The target was malonyl CoA-acyl carrier protein transacylase from Buchnera aphidicola.

Target sequence: MNLKISMIFPGQGLQKNQKLLHLNKINNIIKKTFEEASEYLNYNIWNLIKKPFNILIKHEYIQPIILTSSISIYRFWKDLGGIDPHLSTGHSLGEYSALICSHSITFSDGLKLIHKREKMMKQCTKKFNMQMKVVIGIKKNIILKIFKKNLLTNKVNISSINSKKQIIISGYKTSIKKVSLECKKIGAKIINLPTNIVSHCFIMKKIKRKFSKQIKKISIKKTKYPVINSISIKKQISKYTIQKSLIKQLFQTVQWKKTMDFIIPKSDLILEMGTNNFLTKLHKNNKNIKFIPMNNLKNINITLNLLKK

Starting minibinder sequence: MFDEEIEELADEGNFKEALKLFKKALKESDDEDAELLFSELYVLYYSDNEDLADEFKDAYEEYEKKRKKKK

Modelled complex:
Amino acid sequence: MNLKISMIFPGQGLQKNQKLLHLNKINNIIKKTFEEASEYLNYNIWNLIKKPFNILIKHEYIQPIILTSSISIYRFWKDLGGIDPHLSTGHSLGEYSALICSHSITFSDGLKLIHKREKMMKQCTKKFNMQMKVVIGIKKNIILKIFKKNLLTNKVNISSINSKKQIIISGYKTSIKKVSLECKKIGAKIINLPTNIVSHCFIMKKIKRKFSKQIKKISIKKTKYPVINSISIKKQISKYTIQKSLIKQLFQTVQWKKTMDFIIPKSDLILEMGTNNFLTKLHKNNKNIKFIPMNNLKNINITLNLLKK
Amino acid sequence: MFDEEIEELADEGNFKEALKLFKKALKESDDEDAELLFSELYVLYYSDNEDLADEFKDAYEEYEKKRKKKK
């Protein structure tokens, strides 16, 4: 039986590095992947994964660690006889992981590009005093009405639509404070994201040209299997379309809900290729599809067994 | 690490033990670390187990009240 599996690659979020250490006890491909990444970065990121997340979230190598985690889990899966997916996609940073696993961008080029991108975004975020927050419990259209009513349409934007009622906003700190207060008045919960980087924000247009120069330096090949862009919901086929989508990702809204609406009906199983299970839990109420976090051996073995039938 | 242990207990259905450990972690954390832990748990469980997410929220709000009174 040919099950159609899809892989989803997480973006920035809480790292569950103990999950990696447990997998590493079974097969040291986890550590070997981090050692390879450390060589490419000329910085030991394996030693960092043991540090508390409150320290790591602000570390300059947090995004390389998240990327390497996903690649290591993918390699662990393949080493145990796992198959390539029918479709793949990534949430924000996770799109780079999807492109690397599909052989479009090398692991080395992807890591170096992400590290450079992170530095540019951090400097931009600090320079313009930007902030990003999660709005939970109210829909996109209500949030947009609040932007308009308060004359803030050009000072804030929606960064990610994770679900109907979980939406990430970003913008100038003072404007985000005002929007947050208005959202709370109508029952929303506002969650602070303790990152020192905003993403998918209009302000990132200011680094567009500099980032474009970095992308043009890397070799980009046709993907081995389709990678769905979470901004446009389109297959990334050519070098040009991949370059364009990665540049636009800096400042355009991540359409995660719409991306998953496209992928779910085309899949029998969806594998979350990261240390956390956030994307799995986000879609728990979808009873038509099984999401499997690939962050532990039990789940990996269950999935391998399903594929043998 | 408190976050991974709390989440493992919660995922196993041990909600009372997860909440007990969360409350312990709040007492042992500075304000920034406490907010980070709460933010993760609420975001993670809101779509999965809203009742549990609300329990974490209620505990964190009680922690915030006590912290403000001491200042």
């Amino acid at each position: 039986m040919n099950l159609k599996i899809s892989m989803i690659f997480p973006g920035q979020g809480l790292q569950k590095n103990q999950k990696l250490l447990h997998l590493n006890k079974i097969n040291n491909i986890i550590k070997k992947t981090f050692e390879e990444a450390s060589e490419y970065l000329n910085y030991n990121i394996w030693n960092l994964i043991k540090k508390p997340f409150n320290i790591l979230i602000k570390h300059e190598y947090i995004q390389p660690i998240i990327l390497t985690s996903s690649i290591s889990i993918y390699r662990f899966w393949k080493d145990l006889g796992g198959i390539d997916p029918h479709l793949s996609t990534g949430h924000s940073l996770g799109e780079y992981s999807a492109l690397i696993c599909s052989h479009s961008i090398t692991f080395s080029d992807g890591l170096k590009l992400i590290h450079k991108r992170e530095k540019m975004m951090k400097q931009c975020t600090k320079k313009f005093n930007m902030q990003m927050k999660v709005v939970i419990g109210i829909k996109k259209n209500i949030i947009l009405k609040i932007f308009k009513k308060n004359l803030l349409t050009n000072k804030v934007n929606i960064s990610s639509i994770n679900s109907k009622k979980q939406i990430i906003i970003s913008g100038y700190k003072t404007s985000i404070k005002k929007v947050s207060l208005e959202c709370k008045k109508i029952g929303a919960k506002i969650i602070n994201l303790p990152t020192n980087i905003v993403s998918h924000c209009f302000i990132m247009k200011k680094i567009k040209r500099k980032f474009s120069k970095q992308i043009k330096k890397i070799s980009i090949k046709k993907t081995k299997y389709p990678v769905i862009n979470s901004i446009s919901i389109k297959k990334q086929i050519s070098k040009y379309t991949i370059q364009k989508s990665l540049i636009k990702q800096l400042f355009q809204t991540v359409q995660w809900k719409k991306t998953m609406d496209f992928i779910i009906p085309k899949s029998d199983l969806i594998l979350e290729m990261g240390t956390n299970n956030f994307l799995t839990k986000l879609h728990k109420n979808n009873k038509n599809i099984k999401f499997i976090p690939m962050n532990n051996l039990k789940n990996i073995n269950i999935t391998l067994n399903l594929l043998k039938k | 690490m408190f976050d991974e242990e709390i989440e493992e207990l919660a995922d196993e259905g041990n909600f009372k033990e997860a909440l007990k450990l969360f409350k312990k972690a709040l007492k042992e954390s500075d304000d920034e670390d406490a907010e980070l832990l709460f933010s993760e748990l609420y975001v993670l469980y809101y779509s999965d187990n809203e009742d549990l997410a609300d329990e974490f929220k209620d505990a964190y709000e009680e922690y915030e009240k006590k912290r403000k009174k001491k200042k």

All structures and changes in binding described here were computed, not measured.

The first step was D3L, in the binder's first helix, where D3 had formed a salt bridge with target K16. The predicted binding call was a gain, and this became the current lead. L3 settled against target L14 and F53, and binder E8 picked up a salt bridge with target K19. Covering that nonpolar patch was probably worth more than an exposed ion pair.

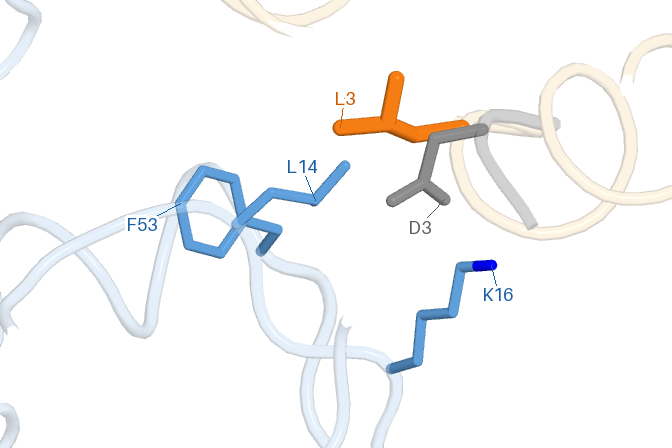
D3L with target L14, K16 and F53, showing the old side chain in gray, the new one in orange and target residues in blue. In every panel, a dashed line is a polar contact in that particular model; only those that persist from model to model count as bonds in the text.

E32W, in the third helix, replaced a glutamate paired with target K58. The swap was predicted to leave the binder far less potent than the current lead and was dropped. The complex could not be modelled reliably, so the cause was uncertain, though a bulky ring may have been a poor substitute for the lysine's charge partner.

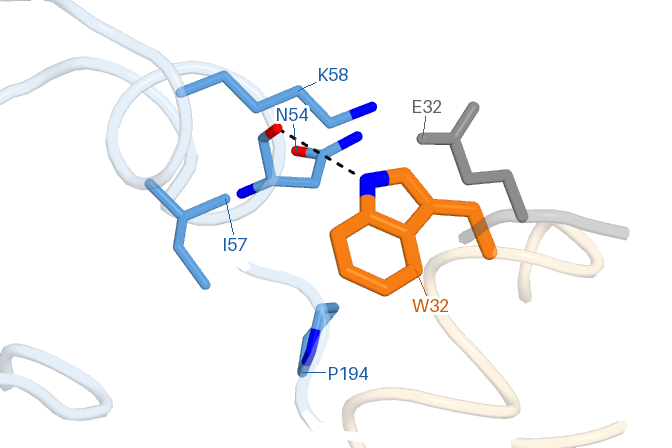
E32W with target N54, I57, K58 and P194.

V43I enlarged a third-helix side chain lying against target I191 and F278. Affinity was expected to stay about where it was, so valine remained. Isoleucine touched the same residues, suggesting that the site tolerated an extra carbon without rewarding it.

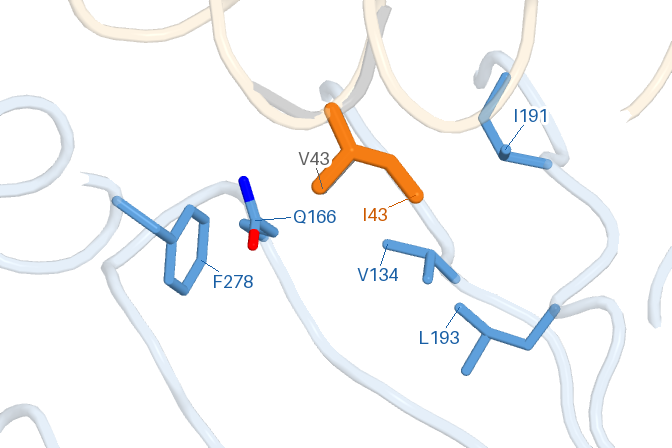
V43I with target V134, Q166, I191, L193 and F278.

Next came E8P, at the first-helix glutamate paired with target K19. Predicted binding was lower, and the swap was set aside. P8 made no lasting contact, and nearby binder residues let go too: M1 of target N54, L3 of F53, and E4 of K16. Proline lacks both a charge and the backbone hydrogen a helix needs, so it may have unsettled the whole segment.

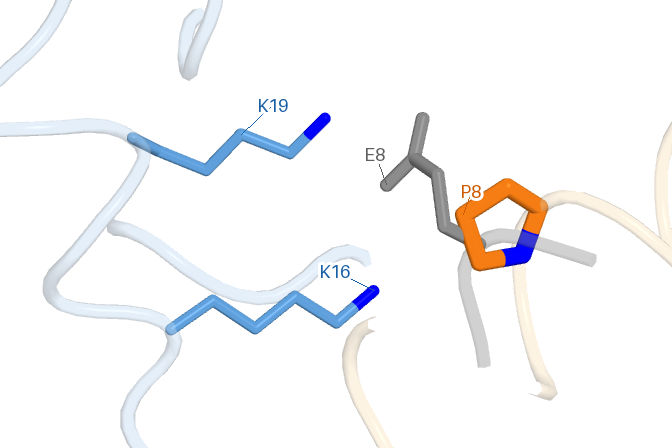
E8P with target K16 and K19.

E35Q changed a third-helix residue that touched and hydrogen-bonded to target N192. The computed call was a loss, and E35 stayed. Glutamine still touched N192 but lost the hydrogen bond, and a new one between binder Y42 and target K189 apparently did not compensate. The carboxylate was probably the better acceptor here.

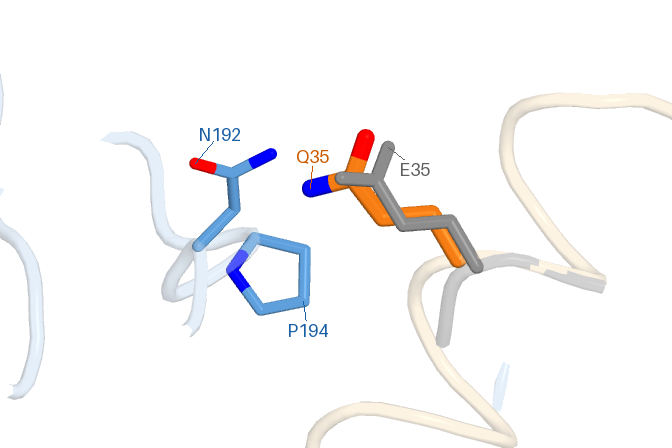
E35Q with target N192 and P194.

Y45M replaced a third-helix tyrosine resting against target K281. It was predicted to make the binder much less potent and was not kept. No dependable bound structure emerged to explain why. One possibility was that methionine offered the lysine neither a ring nor a good hydrogen-bond partner.

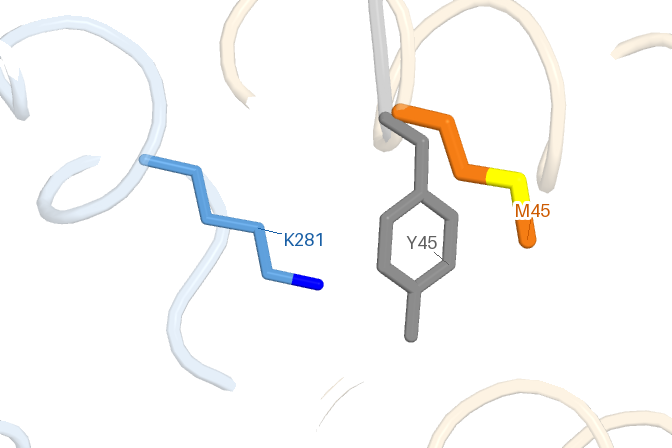
Y45M with target K281.

E7Y/D11Y changed the first helix, where binder E7 and D11 both formed salt bridges with target K16, and D11 also with K281. Expected affinity fell sharply, and the current lead stood. The binder's placement became uncertain. Removing acids from between these lysines was a plausible cause, as was the added bulk, but neither swap could be blamed individually.

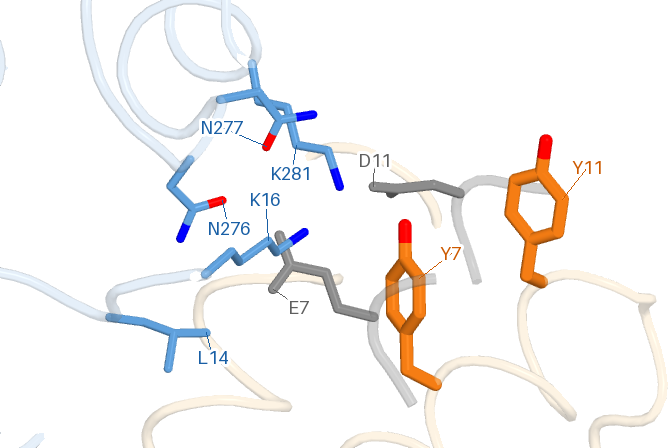
E7Y/D11Y with target L14, K16, N276, N277 and K281.

S47D came at the far end of the third helix, where serine touched target L282. Modelled binding was higher, and the swap joined the current lead. D47 kept that contact and hydrogen-bonded to target S163 and Q166. The backbone of binder V43 also bonded to Q166, and binder Y46 reached target K165. The carboxylate seemed to engage polar groups that serine had been too short to use.

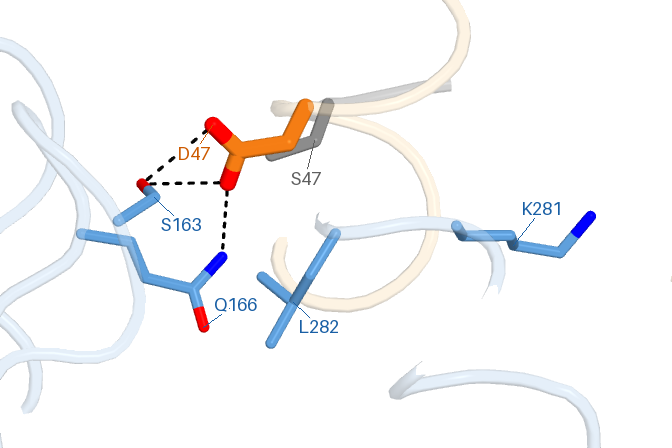
S47D with target S163, Q166, K281 and L282.

Y46W enlarged the neighboring binder residue, which lay against target I136 and K165. The predicted call was a heavy loss, so tyrosine was retained. The model gave no trustworthy arrangement of the complex, and a poor fit of the wider ring could only be suspected.

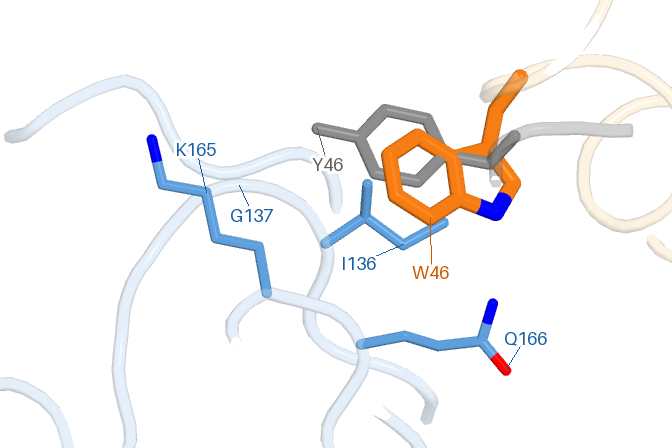
Y46W with target I136, G137, K165 and Q166.

E35Y returned to the binder glutamate hydrogen-bonded to target N192. The variant was predicted to be far less potent than the current lead and was discarded. It could not be placed on the target with any certainty. Together with E35Q, this suggested a need for the carboxylate, with tyrosine's bulk perhaps a further penalty.

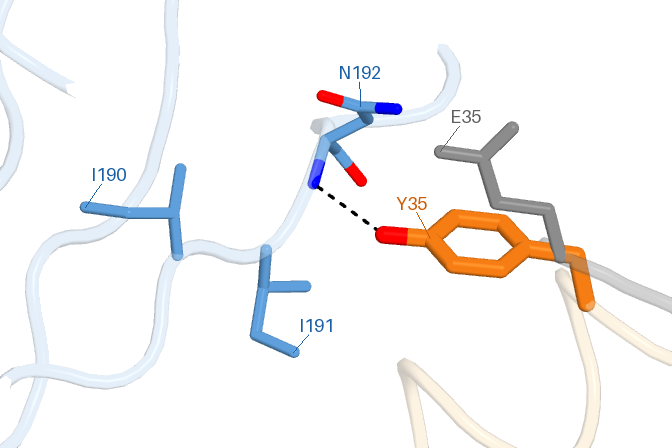
E35Y with target I190, I191 and N192.

L44M/Y45N changed adjacent third-helix residues: L44 had touched target F278 and K281, and Y45 had touched K281. Affinity was expected to increase, and both swaps were carried forward. M44 kept F278 and reached L14 and N276, while N45 hydrogen-bonded to K281. Binder E7 moved its salt bridge from target K16 to K281, and binder D48 lost its own with K281. Methionine's flexible reach and asparagine's polar tip could each have helped, but their shares could not be separated. Given Y45M, position 45 perhaps needed a group able to engage the lysine, though not necessarily a ring.

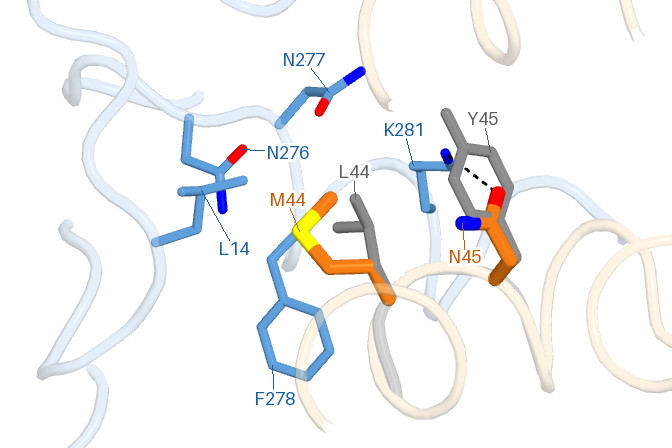
L44M/Y45N with target L14, N276, N277, F278 and K281.

D48A trimmed the last residue of the third helix, which by then rested against target K281 and K284 without a salt bridge. Computed binding was higher, making this the current lead. Alanine kept both contacts, and binder S39 gained a hydrogen bond to the backbone of target N192. An unpaired carboxylate is costly to shield from water, so removing it may have helped, as may alanine's preference for helices.

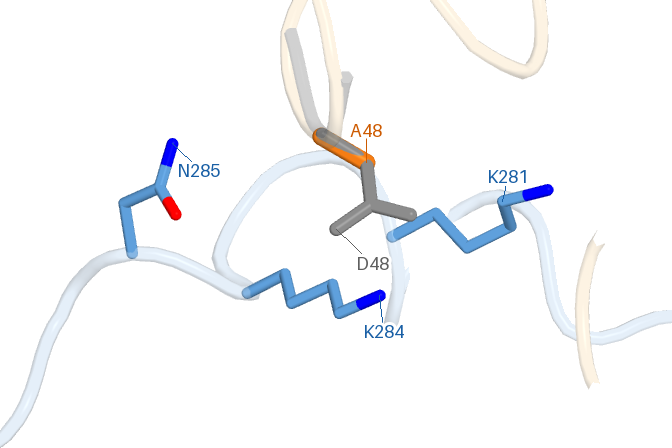
D48A with target K281, K284 and N285.

E8D shortened the binder acid that now paired with both target K16 and K19. The predicted call was essentially no change, and E8 stayed. Aspartate held both salt bridges, although the S39 hydrogen bond disappeared. In light of E8P, keeping the charge and an intact helix seemed to matter more than side-chain length.

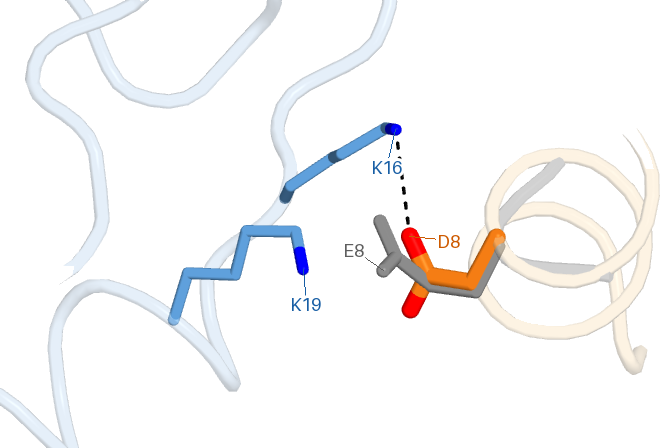
E8D with target K16 and K19.

E55K/K68R altered fourth-helix residues that had no persistent contact with the target. The pair was predicted to leave the binder about as potent as the current lead and was not adopted. Neither new side chain engaged the target, which probably explained why even a charge reversal mattered so little.

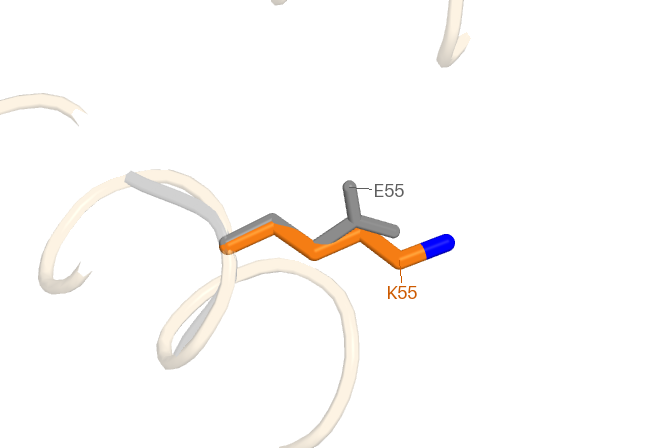
E55K, with no target residue near enough to be drawn.

E7K reversed the charge of a first-helix residue that touched target L14 and paired with K281. Affinity was expected to decrease steeply, and the swap was rejected. K7 kept L14 and hydrogen-bonded to N276 and N277, but it sat close to the positive charges of K16 and K281. Binder E4 also lost its hydrogen bonds to the backbone of target N17 and Q18. Repulsion probably outweighed the new bonds, in keeping with the E7Y/D11Y result.

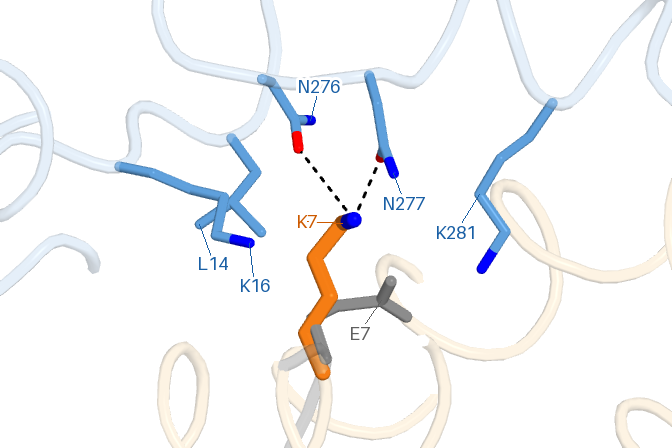
E7K with target L14, K16, N276, N277 and K281.

The best design overall carried D3L/L44M/Y45N/S47D/D48A. It was predicted to bind far better than the starting design, with a confidently modelled interface.

Final sequence: MFLEEIEELADEGNFKEALKLFKKALKESDDEDAELLFSELYVMNYDANEDLADEFKDAYEEYEKKRKKKK

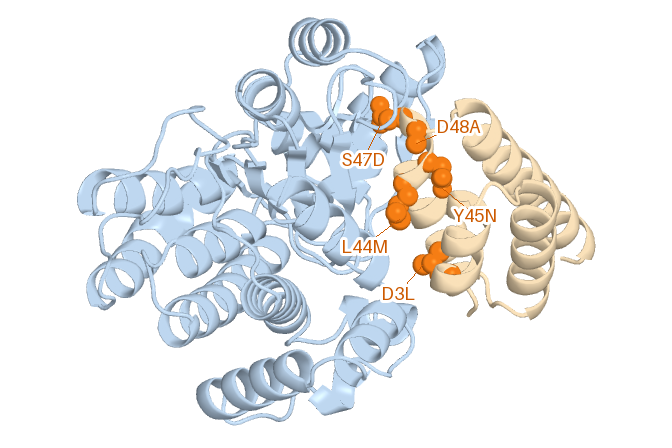
The final complex, with the target in pale blue, the binder in pale orange and side chains that differ from the start as orange spheres.

The predictions favored a binder that met this target's lysines with well-placed acids: positions 7, 8 and 11 facing K16, K19 and K281, and position 32 facing K58. They also favored carboxylates with hydrogen-bond partners, at 35 for target N192 and at 47 for S163 and Q166. Acids were not preferred everywhere, since leucine did better at 3, against target L14 and F53, and alanine did better at 48.

Along the third helix, the predictions favored valine or isoleucine at 43 against target I191 and F278, and tyrosine at 46 against I136 and K165. Methionine at 44, reaching L14 and F278, was favored together with asparagine at 45, bonding to K281. Binder F38 and Y42 against I191, and E61 paired with K189, also contributed contacts but were never varied. The changes to avoid, by these predictions, were a positive charge at 7, tyrosines at 7 and 11 together, proline at 8, loss of the acid at 35, tryptophan at 32 or 46, and methionine alone at 45.